Fitting an antibody to an acidic face of a universal stress protein

How does an antibody hold a surface where acidic side chains surround a strand rich in valine? Those charges need partners or water, while the nonpolar groups favor burial. This is the problem posed by the target, a universal stress protein from Actinomycetes. The structures here are computed rather than measured, so every effect on binding is a prediction.

The target sequence is: MIVTGVDASPASLDALRWASRQAELTGAELRAVSAWRLPSFGYPVEYVDENIEGAVGEELERAVREALGREPRVPVTKVVVQGHPAPVLVEQSEGAELLVVGSHGRGAFAGMLLGSVSAHCVHHARCPVVVVRHPAAGPAA

The starting antibody Fv is: VH: QVQLVQSGAEVKKPGASVKVSCKAFGYTFILYPIHWVRQAPGQGLEWVGWIKPNSGGTKYAQKFQGRVTMTRDTSISTAYMELSRLRSDDTAVYYCARRSNDYSSRSLDVWGQGTMVTVSS VL: DIQMTQSPSSVSASVGDRVTIACRASQDIDRRLNWYQQRPGKAPQLLIYAASNLESGVPSRFSGSGSGTDFTLTINSLQPEDFATYYCQQSGSYPVTFGGGTKLEIK

The two are predicted to dock like this:
Amino acid sequence: MIVTGVDASPASLDALRWASRQAELTGAELRAVSAWRLPSFGYPVEYVDENIEGAVGEELERAVREALGREPRVPVTKVVVQGHPAPVLVEQSEGAELLVVGSHGRGAFAGMLLGSVSAHCVHHARCPVVVVRHPAAGPAA
Amino acid sequence: QVQLVQSGAEVKKPGASVKVSCKAFGYTFILYPIHWVRQAPGQGLEWVGWIKPNSGGTKYAQKFQGRVTMTRDTSISTAYMELSRLRSDDTAVYYCARRSNDYSSRSLDVWGQGTMVTVSS
Amino acid sequence: DIQMTQSPSSVSASVGDRVTIACRASQDIDRRLNWYQQRPGKAPQLLIYAASNLESGVPSRFSGSGSGTDFTLTINSLQPEDFATYYCQQSGSYPVTFGGGTKLEIK
Repeated sequence: MIVTGVDASPASLDALRWASRQAELTGAELRAVSAWRLPSFGYPVEYVDENIEGAVGEELERAVREALGREPRVPVTKVVVQGHPAPVLVEQSEGAELLVVGSHGRGAFAGMLLGSVSAHCVHHARCPVVVVRHPAAGPAA
Repeated sequence: QVQLVQSGAEVKKPGASVKVSCKAFGYTFILYPIHWVRQAPGQGLEWVGWIKPNSGGTKYAQKFQGRVTMTRDTSISTAYMELSRLRSDDTAVYYCARRSNDYSSRSLDVWGQGTMVTVSS
Repeated sequence: DIQMTQSPSSVSASVGDRVTIACRASQDIDRRLNWYQQRPGKAPQLLIYAASNLESGVPSRFSGSGSGTDFTLTINSLQPEDFATYYCQQSGSYPVTFGGGTKLEIK
């Protein structure tokens, strides 16, 4: 099993495509993981929770379709978890043969070598980690 | 060894309350919703509601709204379901179950052993 | 609410038979349907998730199919341990709803 983090950034989509190609070559299945957290504002928890989880799930389904098409070449499990992305990816990669992350997420800026999520994964994952570098202007789907 | 272990059987009189516990082992408790499902003797499965242990957020089936309260204690990885104003038709086995984070299925992939609650006059 | 209709309500079959259980949703639920096995006196156990995927440790004689509103669970070459009640469950919307169950009795 190969695990990859998806936040819909160009870097995460490149990581997803790379992870899918690797999974195909090794005969592995793919686990695509999106994480989300509750915002700090005054809506009822159950309404905000369900709305955000649903939106993240639909975004993940669109991201997998965009990156891998309607019929991915490997089995893909789409996972949505409430929590900070970094600990979530470490937990979800337990027992995995590989954790694949983009070098940056949505908050990337020029000169950044690793985003905080990928750096945390490199330090804490219990399986090999691949960091997929995204050039300044990578292809969109 | 992912496991949910529930509290023991309870016998109650009509009008009382019952609180059933569900202790999680072998996984990160706060990351997975806990559902409660009951089964009256000889009957099918009936959804009671869920709790998300991270936020404490809940959702209840309309039938139980106002009588059920779901809580958790994250320090001991334990979920609770309390049902008040018990009636004889609340006699059932009450299960806790973990919801998978697989968005395509959202299946109940781990179940507790069940807690028999008997309501008799 | 999404109503789940399961048929038949019970079936008697012999060891080695093929058994098929149907589940119909009142609305399109895509593939968001799960199957559970409940042996007498035991908790339900997840058998099949997302219509057709076998849970870990489930024998290959079990299979699920369908999408939209019509789903089936098939048991090939029935074994004595398959004596149980089977439930379908939709996960497409709240409230979570189950089929009425199918009791499988071994002749």

Numbering runs sequentially along each chain. Antibody residues are marked heavy-chain or light-chain. At the start, the heavy-chain CDR-H3 loop pairs its backbone with the target strand at K78 and V80, while heavy-chain K52, R99 and R106 form salt bridges with target E53 on a helix.

1. What does heavy-chain K52R/N54D/N101R do? In CDR-H2, K52 pairs with target D49 and E53, and N54 rests against target Q82. In CDR-H3, N101 contacts target V80 and V81. Computed binding goes down sharply, and the starting antibody remains the working design. No reliable bound arrangement emerges, and the loss cannot be assigned to any one substitution.

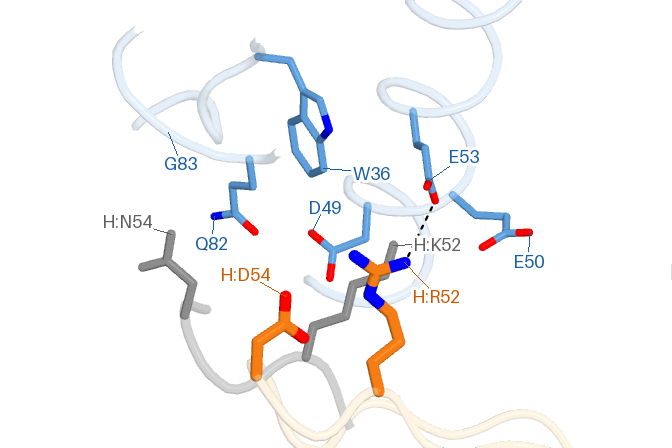
Heavy-chain K52R/N54D is shown near target D49, E53 and Q82, with old side chains gray, new ones orange and target residues blue. Only one of the repeated predictions is pictured each time, with dashes for its possible hydrogen bonds; only those that persist from model to model count as bonds in the text.

2. What about heavy-chain N101G alone? The asparagine lies against target V80 and V81 and makes a backbone hydrogen bond to V80. The variant scores far below the working design and is dropped. Its placement on the target is uncertain. Glycine could still make the backbone bond, so lost packing or a looser loop may be responsible.

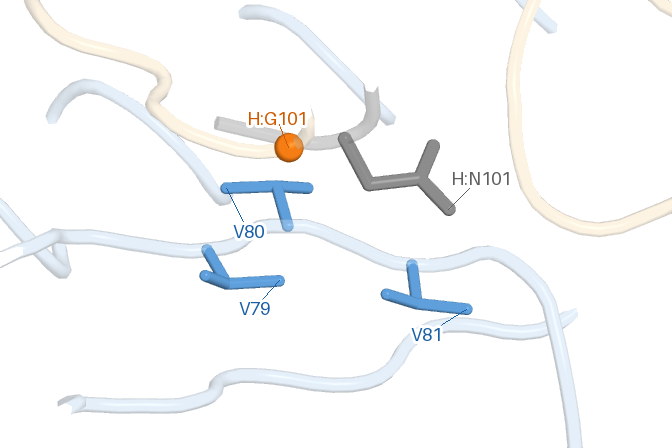
Heavy-chain N101G is shown beside target V79, V80 and V81.

3. How does heavy-chain D102Q fare, replacing a CDR-H3 aspartate that touches target T77? It is predicted to bind much worse, so aspartate stays. Glutamine still touches T77, but light-chain R32 loses its salt bridge to target E61. The longer side chain may shift the loop, though the contacts do not explain so large a drop.

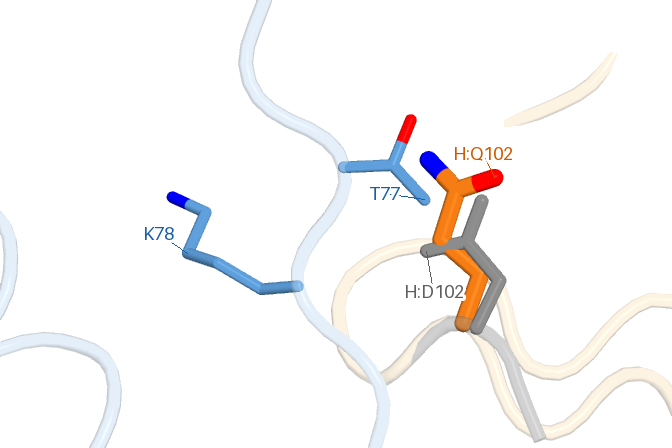
Heavy-chain D102Q appears with target T77 and K78.

4. What happens with heavy-chain N54E, where asparagine rests against target Q82? Computed binding goes up greatly, and this becomes the working design. Glutamate keeps that contact, reaches target G83 and forms a salt bridge with target R37. Heavy-chain Y32 also gains a hydrogen bond to target E91. Glutamate's length and charge probably let it use a basic spot on this largely acidic surface.

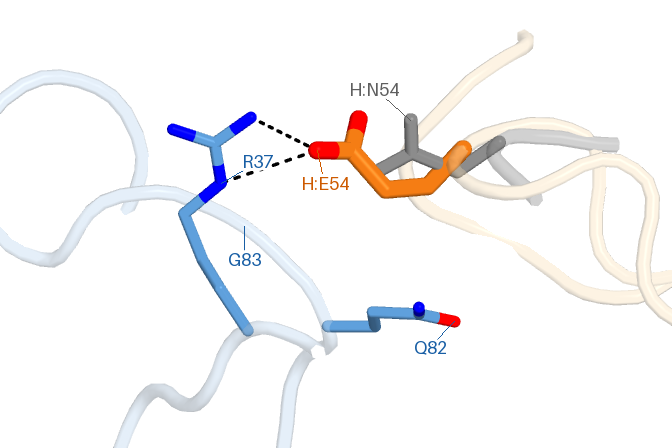
Heavy-chain N54E is drawn with target R37, Q82 and G83.

5. How does heavy-chain N101T affect the position lying against target V80 and V81? The variant scores far below the working design and is set aside. Threonine keeps the backbone bond and the V81 contact but loses packing against V80. Heavy-chain Y32 and K59 lose their links to target E91 and E46, respectively, although heavy-chain R106 gains a salt bridge to target E50. Branching so near the backbone may suit this strand poorly.

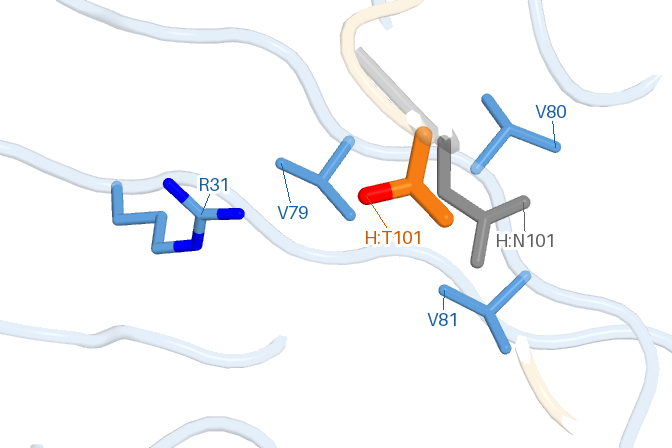
Heavy-chain N101T is shown near target V79, V80 and V81.

6. With heavy-chain E54 in place, what does heavy-chain N101G do to the position beside target V80 and V81? Computed binding again goes down steeply, and asparagine stays. The complex once more lacks a dependable structure, suggesting that the added salt bridge cannot make up for the missing side chain.

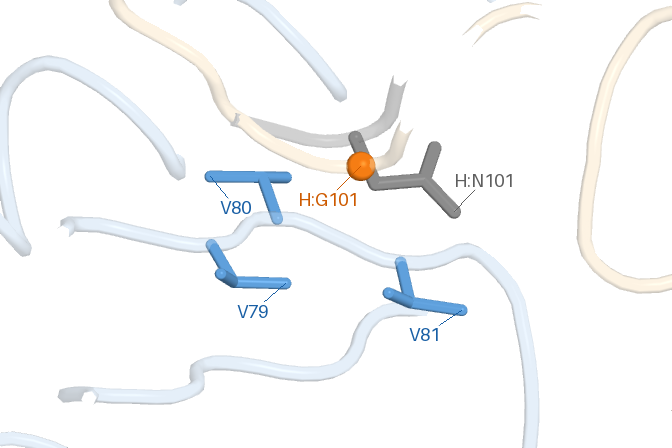
Heavy-chain N101G appears alongside target V79, V80 and V81.

7. What comes of heavy-chain Y103M? This CDR-H3 tyrosine spans target G57 and E61 on the helix and V80 on the strand, with a backbone bond to target K78. The variant is predicted to bind worse and is not kept. Methionine retains the strand contacts but loses the helix. Heavy-chain K59 also loses its salt bridge to target E46, and heavy-chain N101 its packing against target V80. A broad ring probably fills this space better than a thin, flexible chain.

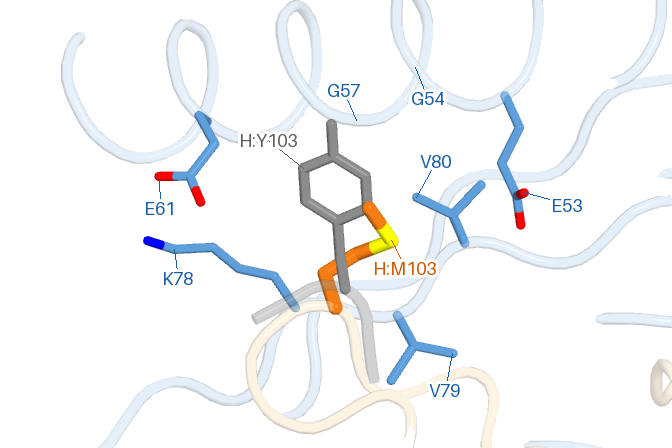
Heavy-chain Y103M is shown among target G57, E61, K78 and V80.

8. What if heavy-chain Y32H/E54G is combined with light-chain G92K? The tyrosine bonds to target E91, the glutamate engages target R37, Q82 and G83, and the CDR-L3 glycine has no lasting target contact. The variant scores far below the working design, which stands. None of the new residues holds a contact, and heavy-chain N101 loses packing against target V80. The missing polar bonds are a plausible cause, but the substitutions cannot be judged separately.

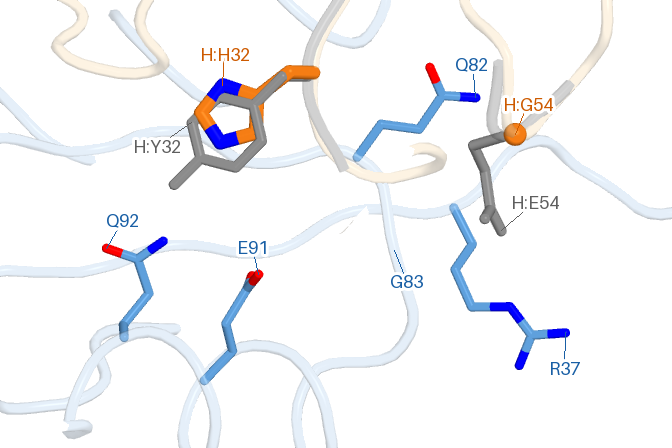
Heavy-chain Y32H/E54G is drawn with target R37, Q82, G83 and E91.

9. What does heavy-chain L31F do in CDR-H1, where leucine meets target V81, V88 and E91? Computed binding goes up, and the substitution joins the working design. Phenylalanine keeps those neighbors and adds target P87, so its larger ring likely covers this mostly nonpolar patch more fully.

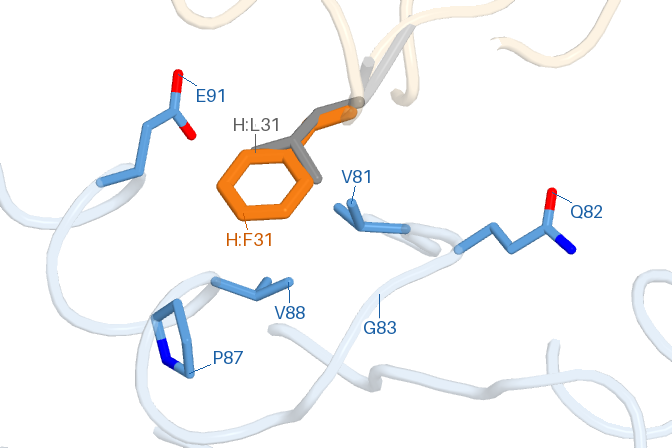
Heavy-chain L31F appears with target V81, P87, V88 and E91.

10. How does heavy-chain D102N/Y103W fare together with light-chain I29V? The aspartate touches target T77, the tyrosine spans helix and strand and bonds to the backbone of target G54, and the CDR-L1 isoleucine makes no stable target contact. The variant scores above the working design and replaces it. Tryptophan lies against target E53, G54, G57, E61, K78 and V80, hydrogen-bonds to E61 and keeps the backbone bond to K78. The asparagine only grazes target T77 and K78, the valine has no steady partner, and light-chain R32 loses its salt bridge to target E61. The wider ring is a likely contributor, though no variant isolates it.

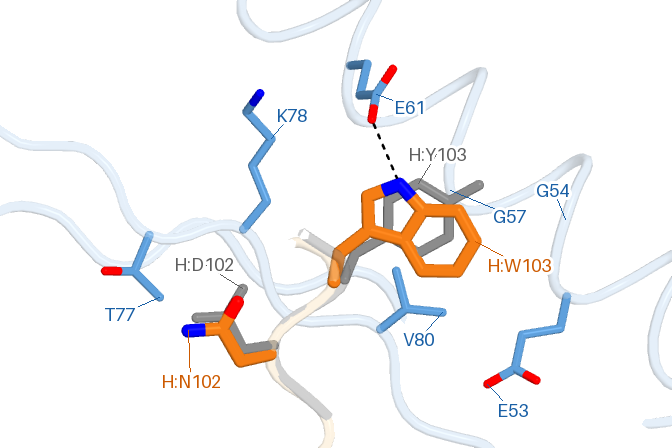
Heavy-chain D102N/Y103W is shown with target G54, G57, E61, T77, K78 and V80.

11. What follows from the reversal, heavy-chain N102D, where asparagine brushes target T77 and K78? Computed binding is essentially unchanged, and asparagine stays. Aspartate makes the same faint contacts, suggesting that charge matters little here and that the preceding gain comes from the other substitutions.

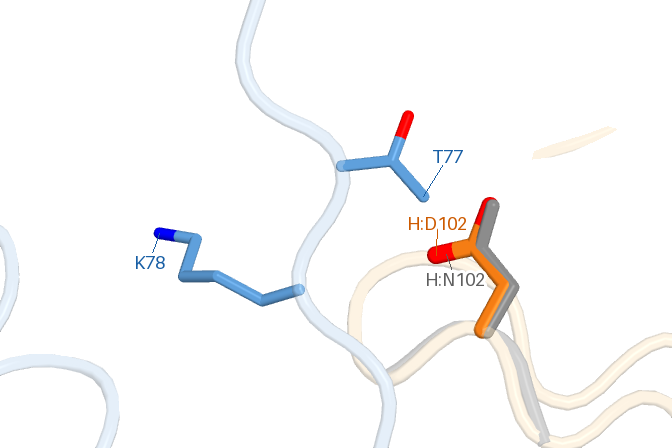
Heavy-chain N102D is drawn beside target T77 and K78.

12. What does heavy-chain F31E do, replacing the ring that covers target V81, G83, P87, V88 and E91? The variant is predicted to bind much worse and is discarded. Glutamate retains packing only with V81 and puts its negative charge near E91. Other contacts rearrange, with heavy-chain T28 gaining a hydrogen bond to target E91 as heavy-chain Y32 loses its own. Lost nonpolar coverage and charge repulsion probably both contribute.

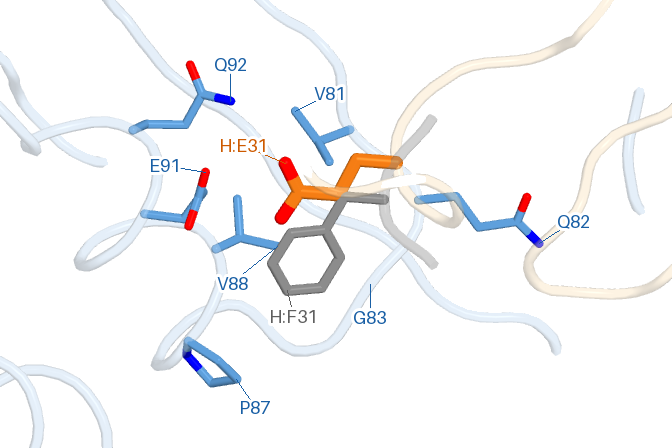
Heavy-chain F31E appears near target V81, P87, V88 and E91.

13. How about heavy-chain S107A, at a CDR-H3 serine with no persistent target contact? It scores about level with the working design, which keeps serine. Alanine finds no partner either, so the hydroxyl seems to matter little.

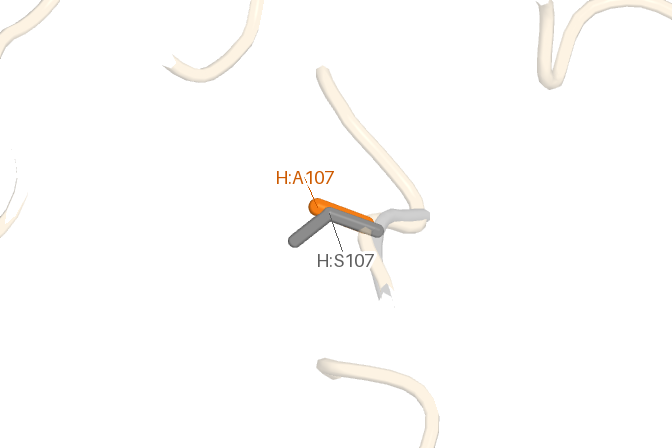
Heavy-chain S107A is shown with no target residue near enough to draw.

14. What is the effect of heavy-chain R106S, at the CDR-H3 arginine paired with target E53? Computed binding goes down, and arginine is retained. Serine makes no lasting contact, and light-chain Y94 loses touch with target E50. The acidic helix appears to favor a long, positive side chain here, even with other basic residues nearby.

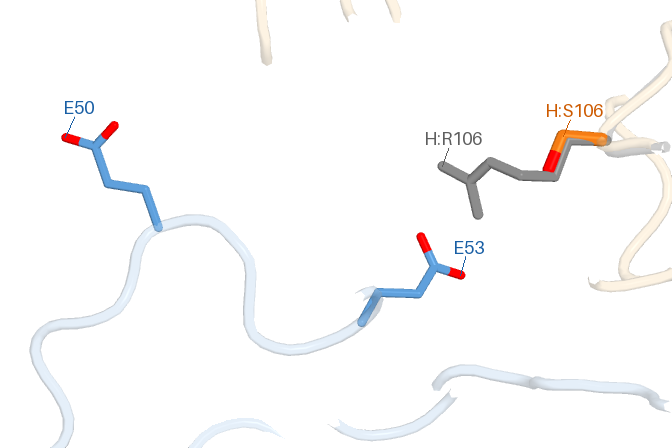
Heavy-chain R106S is drawn with target E50 and E53.

15. What does heavy-chain N101F do where asparagine meets target V80 and V81? The variant scores far below the working design and is not adopted. Phenylalanine keeps the backbone bond and touches target V79, V81 and Q92, but loses packing against V80. Heavy-chain Y32 loses its bond to target E91, and heavy-chain E54 its contact with target G83. Together with the glycine and threonine results, this suggests a position tuned to asparagine's size and shape.

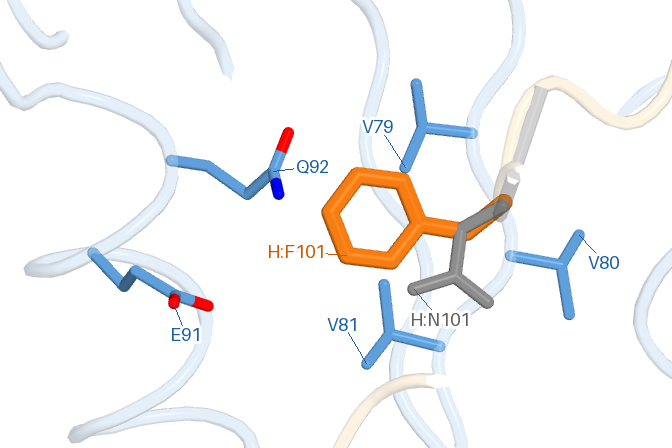
Heavy-chain N101F appears with target V79, V80, V81, E91 and Q92.

The best design overall carries heavy-chain L31F/N54E/D102N/Y103W and light-chain I29V. It is predicted to bind far better than the starting antibody, with a confidently modeled interface.

Its sequence is: VH: QVQLVQSGAEVKKPGASVKVSCKAFGYTFIFYPIHWVRQAPGQGLEWVGWIKPESGGTKYAQKFQGRVTMTRDTSISTAYMELSRLRSDDTAVYYCARRSNNWSSRSLDVWGQGTMVTVSS VL: DIQMTQSPSSVSASVGDRVTIACRASQDVDRRLNWYQQRPGKAPQLLIYAASNLESGVPSRFSGSGSGTDFTLTINSLQPEDFATYYCQQSGSYPVTFGGGTKLEIK

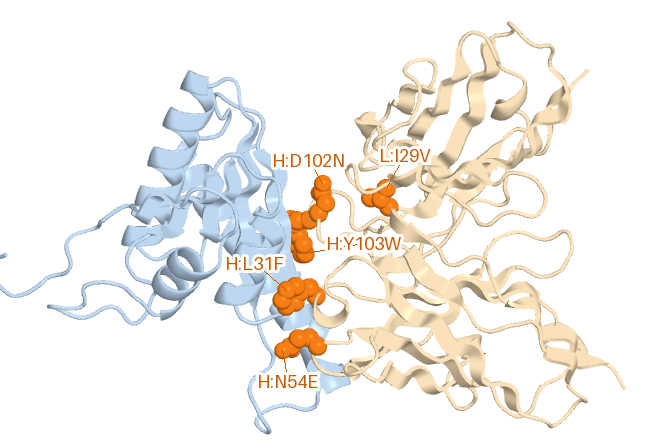
The whole final complex is shown with the target pale blue, the antibody pale orange and side chains that differ from the start as orange spheres.

What does this target want from a binder? The predictions favor a CDR-H3 backbone paired with target K78 and V80, with asparagine at heavy-chain 101 and a broad aromatic ring at heavy-chain 103 spanning strand and helix. They favor phenylalanine at heavy-chain 31 over target V81, P87 and V88. Charges do best when matched locally, with heavy-chain E54 facing target R37, and heavy-chain K52, R99 and R106 around target E53, although R106 is the only one of those basic residues tested alone. Heavy-chain 102 accepts aspartate or asparagine, and heavy-chain 107 serine or alanine. On the heavy chain, the predictions argue against glycine, threonine or phenylalanine at 101, glutamine at 102, methionine at 103, serine at 106, and glutamate at 31 beside target E91.